Q: What surface of the target does the binder cover?

A: The target is a Rieske domain-containing protein from Devosia. The covered patch is mostly loops, with a short helix, and mixes nonpolar side chains, exposed backbone and acidic residues. The binder, a 63-residue minibinder, meets it mainly with its first helix. Every structure and effect here is predicted, and none rests on measured binding.

Q: The target sequence is: MGGLAAAGAFAGLGGTALAAAPDAMPPQVGDFLVSPAGSTPLTPDSIKLDSKPFEAVAMSPDGVVRNAEYENTVLLLRYDPATLPAETAAKSAEGVLGYTIICTHAGCPLSDTLKSKLLACDCHGSRFDPTKNGEVAHGPAVRKLPQLGLGIKDGQLVVAEAFDSRVGGDMMGEDDR

The binder starts as: MRFRSNFELQRRWYELRRRLEGSTSRRDRRRWRRQFRALLRTVSSNPNFRRFEGRYRFLLALQ

Here is the predicted structure of the unmutated complex.
């Protein structure tokens, strides 16, 4: 049995909502990361150093690819860990970092901006620094970009910590969810 | 255009949203709104995607 088979890790929360089908759930602890059209677990070497973000989705340990909702897409970026602040490196797996694709301002998808090395939202100009755990570099967004903690299991990327806050824009209506 | 999965359909929806929200002219915004409505018609007319129609209508209303 793998290390994530331990049911006691849930802390016994009662009343869990039966919200989403497995393929519509956001990334869960113990999930692998895969290309959205594939089911082969990614490794750190799948993510090139200092390159544009790799779009990935989670896959459960039993093989369910979580690709029913695009908003659950994860952007993977890789840096040399020695160049990262310690607190950012601690969230990484061999320098690979994972962020939501969804901007915290109004829920627009992020676009690539390799020149500044910031994750960019072209809807309203928000910028996030992936080397500082998704800290807002430029508004109008005010909440840091939600981030996974990543680890490695048998040489493969794994979700070690779920997103650290709600995925979605602060300006979006609550009734959509 | 044909979509192989709801994921690709949603990806297109979010890309159109990015273009609409980034537009600075009325002509561009009208163009992108027409493309949103065409995508919604695709969702509404395809049984494989119809269950997502409410979400796409909500996303269009945010524009």
């Amino acid at each position: 049995m793998g290390g994530l088979a331990a049911a006691g890790a849930f802390a016994g929360l009662g009343g869990t909502a039966l919200a989403a089908a497995p393929d519509a759930m956001p990334p869960q602890v113990g999930d692998f990361l895969v290309s959205p059209a594939g089911s082969t677990p990614l490794t750190p070497d799948s993510i090139k150093l200092d390159s544009k973000p790799f779009e990935a989705v989670a896959m459960s340990p039993d093989g369910v690819v979580r690709n029913a909702e695009y908003e659950n897409t994860v952007l993977l970026l890789r840096y040399d860990p020695a160049t990262l602040p310690a607190e950012t490196a601690a969230k990484s797996a061999e320098g690979v970092l994972g962020y939501t694709i969804i901007c915290t301002h109004a829920g627009c998808p992020l676009s690539d901006t390799l020149k500044s090395k910031l994750l960019a939202c072209d809807c309203h100009g928000s910028r996030f620094d992936p080397t500082k755990n998704g800290e807002v570099a430029h508004g109008p967004a005010v909440r840091k970009l939600p981030q996974l903690g990543l680890g490695i299991k048998d040489g493969q990327l794994v979700v070690a910590e779920a997103f650290d806050s709600r995925v979605g824009g602060d300006m979006m209506g609550e009734d959509d969810r | 255009m044909r979509f192989r999965s709801n994921f690709e359909l949603q990806r297109r929806w979010y890309e159109l949203r990015r273009r609409l929200e980034g537009s600075t002219s009325r002509r561009d915004r009208r163009r992108w709104r027409r493309q949103f409505r065409a995508l919604l018609r695709t969702v509404s007319s395809n049984p494989n995607f119809r269950r997502f129609e409410g979400r796409y209508r909500f996303l269009l209303a945010l524009q």

Each mutant alters the baseline, the best binder so far. What does R17I/R18E do?

A: Binder Arg17 hydrogen-bonds to the backbone of target Ala106 and touches Cys108, while binder Arg18 rests against target Cys123. Computed binding falls sharply, and the complex has no reliable placement. Isoleucine cannot make that hydrogen bond, and glutamate may be repelled by the nearby target Asp122.

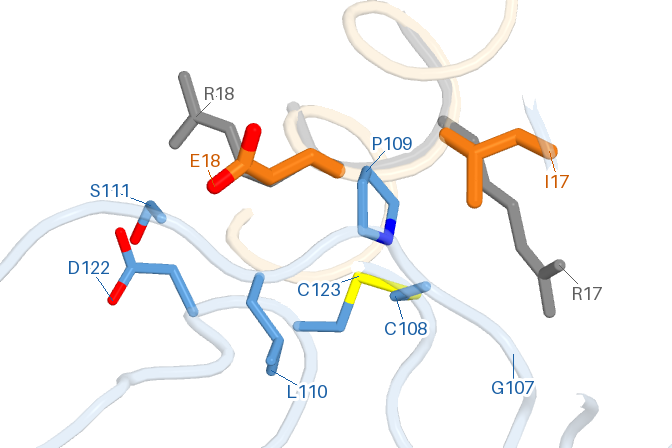
R17I/R18E laid onto the earlier pose near target Cys108, Asp122 and Cys123, with old side chains gray, new ones orange and target residues blue. The close-ups each come from a single predicted structure, whose polar contacts are dashed; only those that persist from model to model count as bonds in the text.

Q: What about F7R/E21R?

A: Binder Phe7 lies against target Pro36, Val57, Asn67 and Tyr70. Binder Glu21 touches target Cys108 and Cys123 and hydrogen-bonds to His124. The predicted loss is large, with no dependable pose. Arginine probably suits the partly nonpolar site at 7 poorly, though the charge reversal at 21 may contribute.

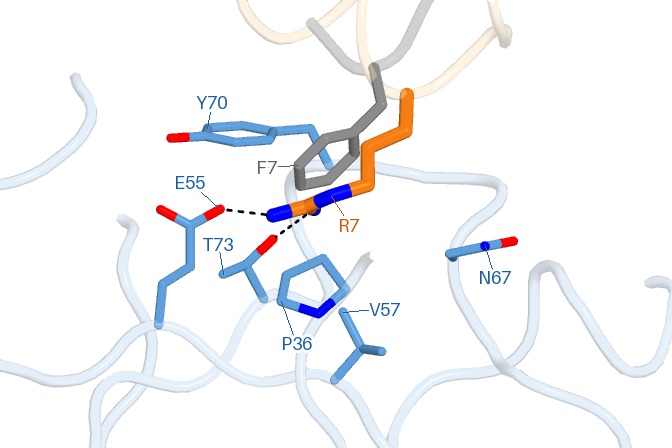
F7R beside target Pro36, Val57 and Tyr70.

Q: And Y14G/F58H?

A: Binder Tyr14 sits against target Tyr70, Ile102 and Pro109; binder Phe58, in the third helix, has no consistent contact. The pair is expected to hurt badly, and its placement is uncertain. Glycine leaves that patch uncovered and may loosen the helix.

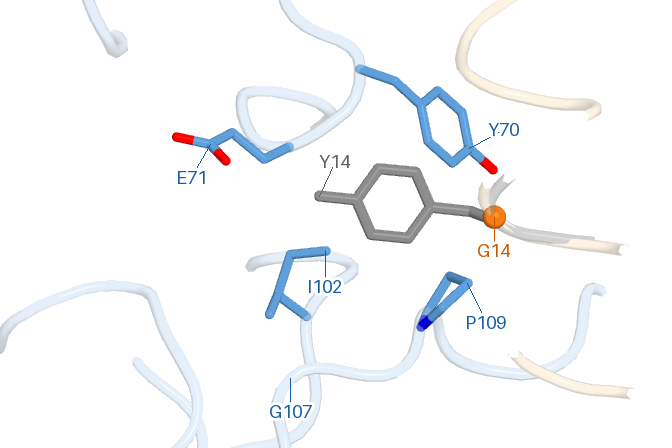
Y14G near target Tyr70, Ile102 and Pro109.

Q: How does R17M/G22Y fare?

A: Binder Arg17 bonds to the target's Ala106 backbone, and binder Gly22 only grazes target Cys123. Computed binding goes far down, leaving no trustworthy pose. Methionine lacks arginine's hydrogen-bond donors, and tyrosine may crowd the loop.

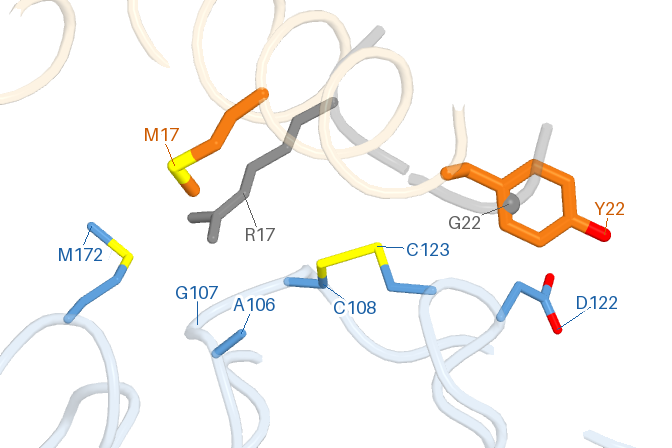
R17M/G22Y near target Ala106, Cys108 and Cys123.

Q: What happens with F7Q/R11K?

A: Binder Phe7 covers target Pro36 and Val57, while binder Arg11 touches target Tyr70 and forms a salt bridge with Glu55. A large loss is predicted, and the pose is unresolved. Glutamine may be too polar here; lysine keeps the charge but lacks arginine's flat, bond-rich tip.

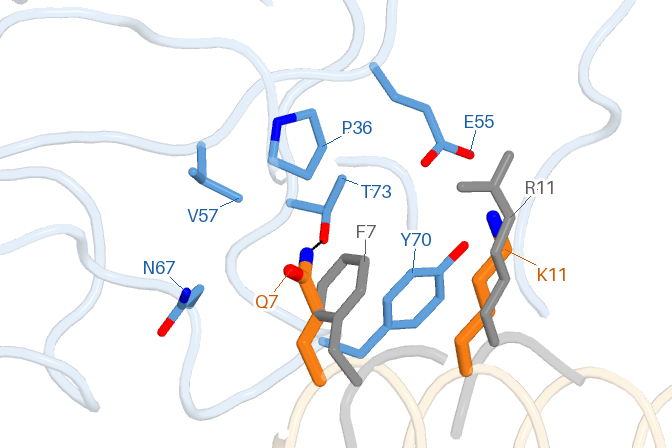
F7Q/R11K near target Pro36, Glu55 and Tyr70.

Q: And E21V/F58R?

A: Binder Glu21 bonds to target His124, and binder Phe58 has no regular partner. Computed binding goes down, without a reliable pose. Valine is short and a poor helix former, which may matter, but the arginine could also be responsible.

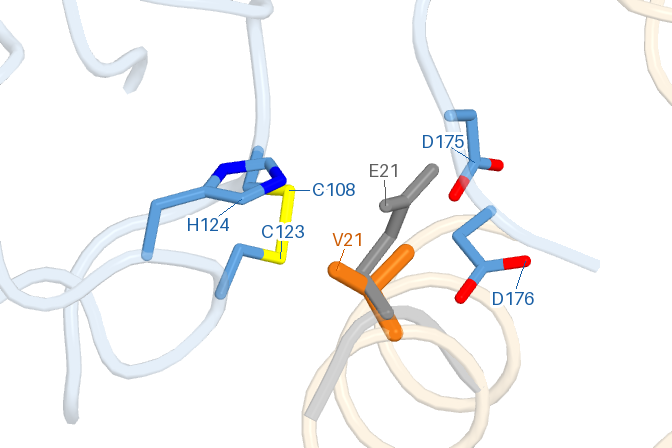
E21V near target Cys108, Cys123 and His124.

Q: What of R18W/E21M?

A: Binder Arg18 and Glu21 both touch target Cys123, and Glu21 also reaches Cys108 and His124. This is a predicted loss, with the placement in doubt. Tryptophan may be too bulky beside these loops.

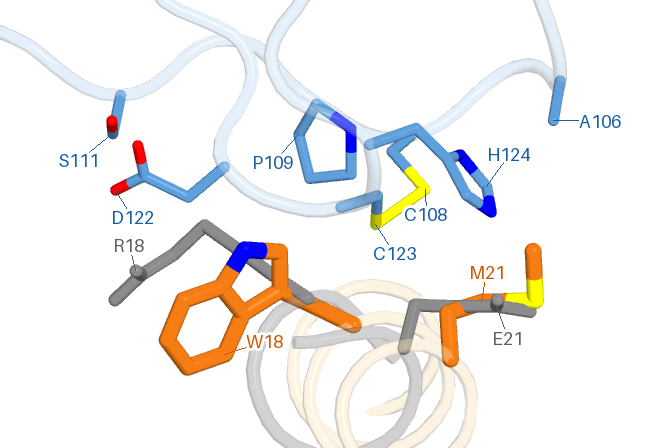
R18W/E21M near target Cys108, Cys123 and His124.

Q: What does F7M/Y14E do?

A: The binder's Phe7 and Tyr14 both touch target Tyr70, with Tyr14 also against Ile102 and Pro109. Computed binding drops steeply, and no clear pose emerges. Putting a charge against that nonpolar surface is a plausible cause.

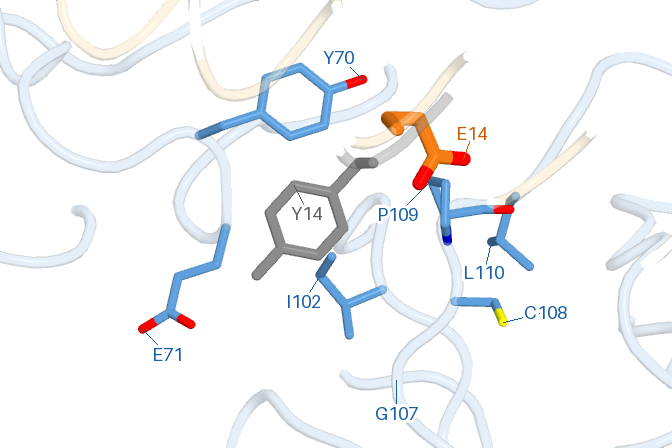
Y14E laid onto the earlier pose near target Tyr70, Ile102 and Pro109.

Q: How about Q10L/E21R?

A: Binder Gln10 hydrogen-bonds to target Glu69 and the backbone of Ala68 and Tyr70; binder Glu21 bonds to target His124. The mutations are expected to hurt greatly, and the pose is unreliable. Leucine cannot satisfy those polar partners, although Arg21 may share the blame.

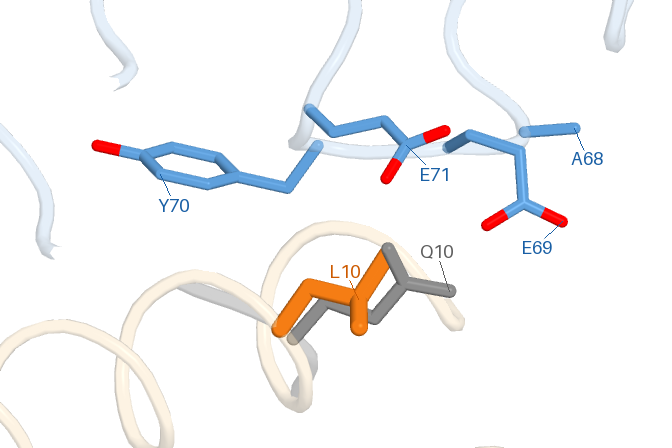
Q10L laid onto the earlier pose beside target Ala68, Glu69 and Tyr70.

Q: And F7V/F58W?

A: Binder Phe7 spans target Pro36, Val57, Asn67 and Tyr70, whereas binder Phe58 makes no lasting contact. The prediction is a large loss with no settled placement. Valine may be too short for the site at 7; tryptophan's share is unknown.

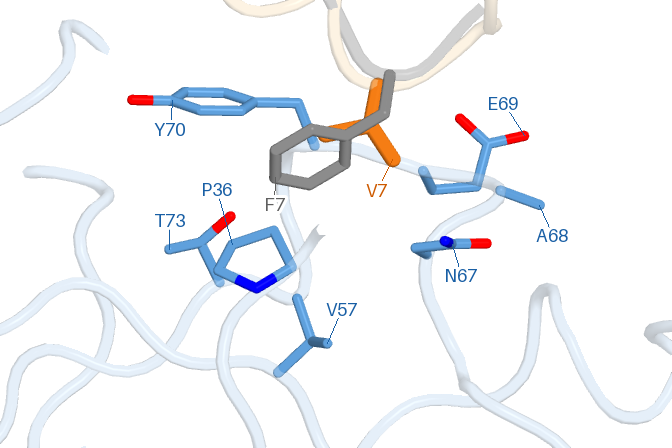
F7V laid onto the earlier pose near target Pro36, Val57 and Tyr70.

Q: What comes of R18A/L59F?

A: Binder Arg18 touches target Cys123, and binder Leu59 has no stable contact. Computed binding goes up, making this the baseline. The pose shifts: Ala18 meets target Pro109, while Phe59 still lacks a partner. Binder Arg51 gains a salt bridge to target Glu69 and a bond to Ala68's backbone, which binder Asn6 releases. A small, helix-friendly residue at 18 may let the helix settle better.

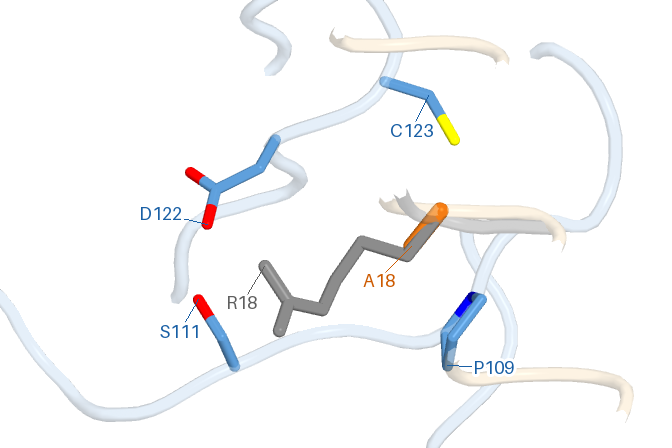
R18A near target Pro109 and Cys123.

Q: What does E15Y/E21L do to that baseline?

A: Binder Glu15 has no consistent contact; binder Glu21 touches target Cys123 and bonds to His124. A gain is predicted, and both mutations are kept. Leu21 stays against Cys123 without the hydrogen bond, Tyr15 finds no partner, and binder Ala18 moves to target Cys108. Shedding negative charge near an acidic target may help, but the contacts don't settle it.

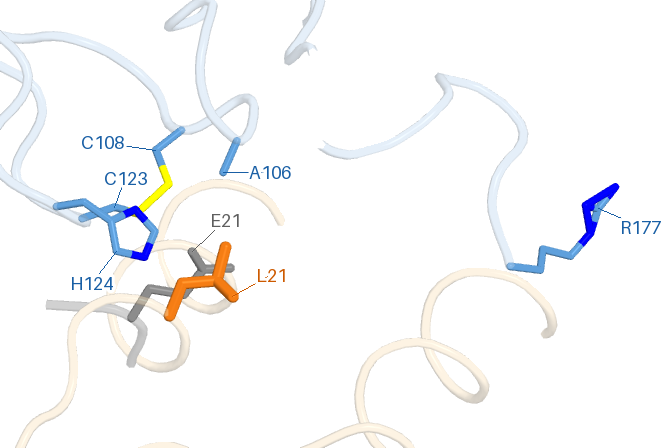
E21L near target Cys108, Cys123 and His124.

Q: And L21E/F58S?

A: Binder Leu21 touches target Cys123, and binder Phe58 now lies against target Arg177. The pair is expected to hurt. In a shifted pose, Glu21 meets target Met171, Ser58 loses contact, and binder Arg17 gives up a bond to target Gly107's backbone. Either the restored charge or the missing ring could be the cost.

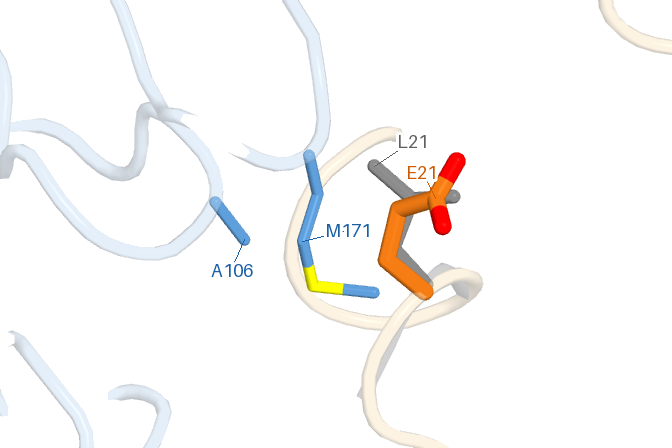
L21E near target Ala106 and Met171, with the old binder laid onto the new pose.

Q: How does F7L/Q10F turn out?

A: Binder Phe7 still covers the site around target Pro36, and binder Gln10 bonds to the backbone of target Ala68 and Tyr70. Computed binding goes down heavily. The binder shifts, with Leu7 touching only Pro36 and Phe10 only Tyr70, and its Arg17 loses its bonds to the target backbone. As with Q10L, stranding the backbone groups opposite position 10 is a likely cost.

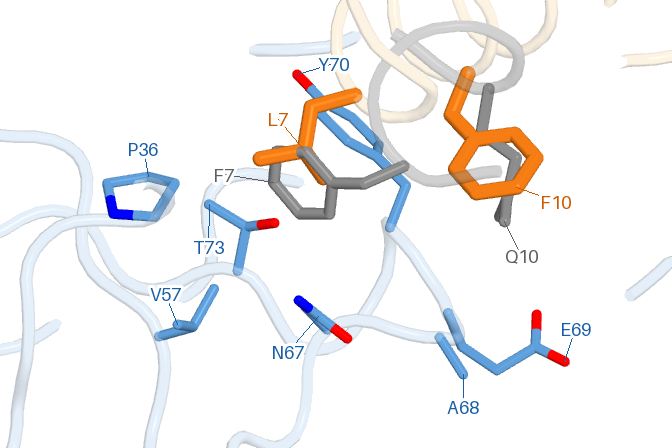
F7L/Q10F near target Pro36, Ala68 and Tyr70.

Q: What about F7M/Y14N?

A: Binder Phe7 touches target Pro36, Val57, Asn67 and Tyr70; binder Tyr14 touches target Tyr70, Ile102 and Pro109. This mutant brings a predicted gain and becomes the baseline. Met7 retains Asn67 and Tyr70, and Asn14 just Pro109. The pose shifts, bringing binder Arg11 onto target Pro109 and binder Tyr15 onto target Cys108 and Cys123, while Arg11's salt bridge and Arg17's bonds to target Ala106 and Gly107 disappear. The new seating may outweigh those losses. Met7 also featured in a predicted loss, but with Glu14 and a different baseline.

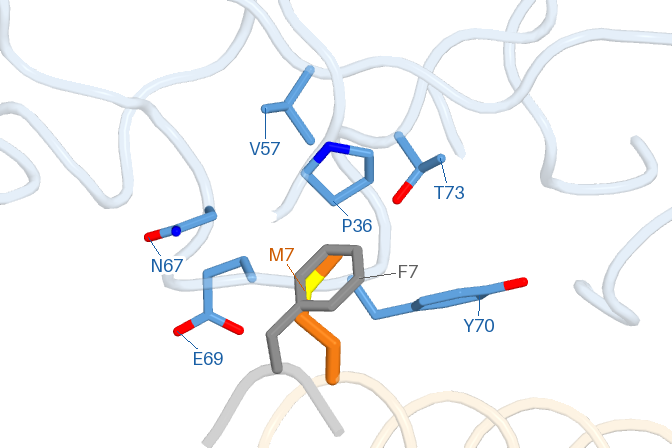
F7M near target Pro36, Asn67 and Tyr70.

Q: And R11K/A18L?

A: Binder Arg11 now hydrogen-bonds to target Tyr70 and lies against it and Pro109. Binder Ala18 nestles against target Ala106, Gly107 and Cys108. Computed binding plunges, and the placement becomes uncertain. Leucine may overfill that space, and lysine may be a poor substitute for arginine.

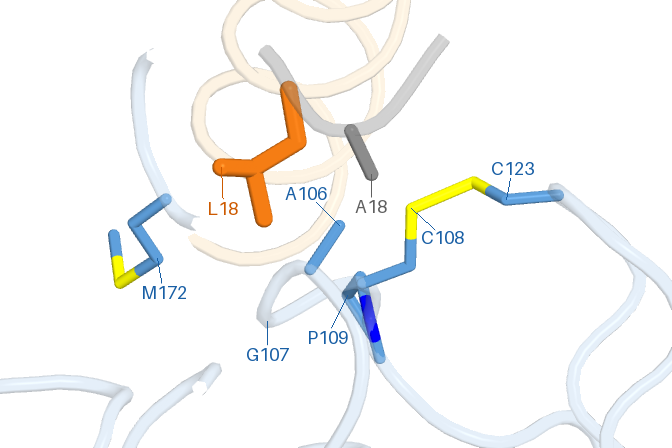
A18L near target Ala106, Gly107 and Cys108.

Q: What does N14Q/A18I do?

A: Binder Asn14 touches target Pro109, and binder Ala18 faces the target's Ala106–Cys108 loop. The result is a predicted loss. Gln14 adds target Tyr70, Ile102 and a bond to Gly107's backbone, and Ile18 adds target Met172. However, the pose shifts and binder Gln10 loses its backbone bonds to target Ala68 and Tyr70. The added bulk may lever the helix out of position.

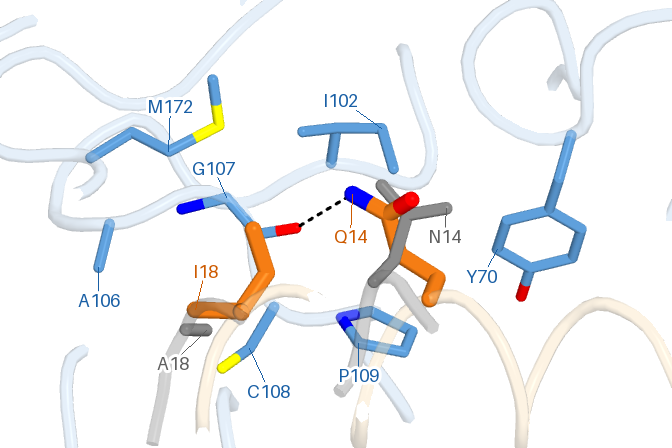
N14Q/A18I near target Tyr70, Gly107, Pro109 and Met172.

Q: How about L21I/R55K?

A: Binder Leu21 now rests on target Met171 and Met172, and binder Arg55 bonds to the backbone of target Asp176 and Arg177. Computed binding is essentially unchanged, so the baseline stays. Ile21 keeps both methionines and adds Asp176, while Lys55 merely brushes Arg177. Both conservative swaps may be tolerated, or their effects may cancel.

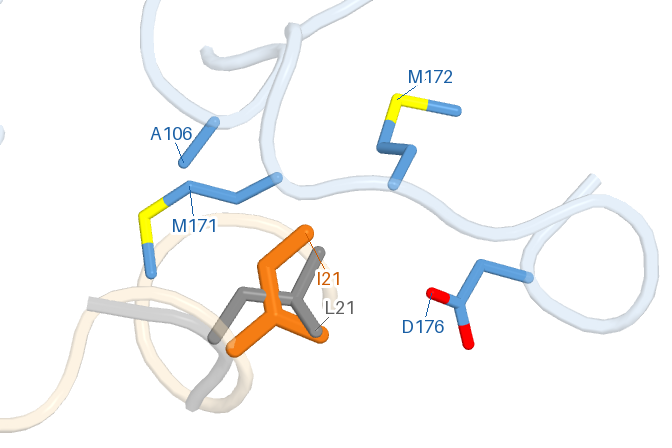
L21I near target Met171, Met172 and Asp176.

Q: And N14F/L62A?

A: Binder Asn14 touches only target Pro109, and binder Leu62 has no regular contact. The pair is expected to help and is carried forward. Phe14 reaches target Tyr70, Glu71, Ile102 and Pro109, and Ala62 meets target Glu174. Binder Trp13 settles against target Asp175, and binder Arg17 trades its Met172 contact and Asp176 backbone bond for salt bridges to Asp175 and Asp176. Covering the nonpolar patch and pairing those charges probably both contribute.

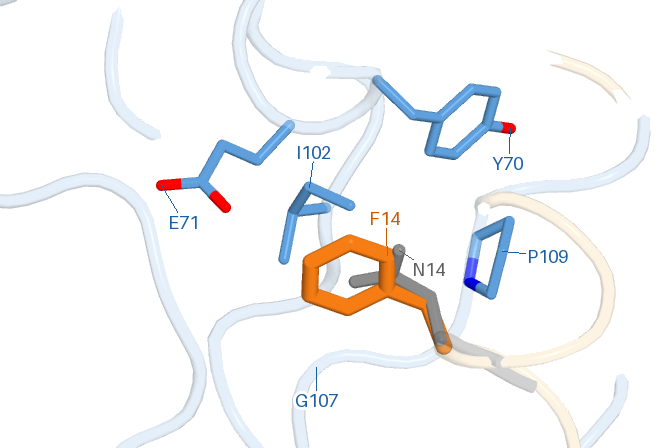
N14F near target Tyr70, Glu71, Ile102 and Pro109.

Q: Which design is best overall?

A: That latest baseline, carrying F7M/Y14F/E15Y/R18A/E21L/L59F/L62A. Its computed binding is far above the start's, and its interface is predicted with confidence.

Its sequence is: MRFRSNMELQRRWFYLRARLLGSTSRRDRRRWRRQFRALLRTVSSNPNFRRFEGRYRFFLAAQ

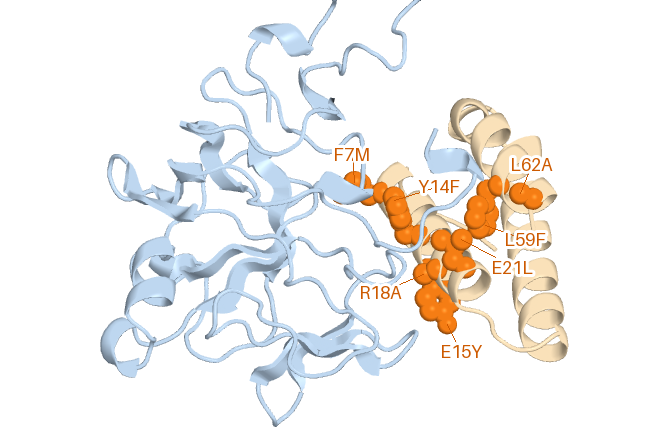
The final complex, with the target pale blue, the binder pale orange and side chains that differ from the start as orange spheres.

Q: What does this target want from a binder?

A: Along the binder's first helix, the predictions favor methionine at 7 against target Asn67 and Tyr70, glutamine at 10 bonding to the Ala68 and Tyr70 backbone, and arginine at 11 over Tyr70 and Pro109. They favor phenylalanine at 14 on target Tyr70, Ile102 and Pro109, though asparagine serves in one pose. Further along, they favor tyrosine at 15 against target Cys108 and Cys123, small alanine at 18, and leucine or isoleucine at 21 against target Met171 and Met172.

The target's acids are met by binder arginines: Arg51 pairs with Glu69, and Arg17 and Arg55 with Asp175 and Asp176. Binder Trp13, Phe58, Phe59 and Ala62 also lie along that acidic tail.

The predictions disfavor arginine, glutamine or branched aliphatic residues at 7, nonpolar residues at 10 or 17, lysine at 11, glycine or glutamate at 14, bulk or negative charge at 18, and arginine at 21. Since every mutant pairs its mutations, each preference for a single position remains an inference.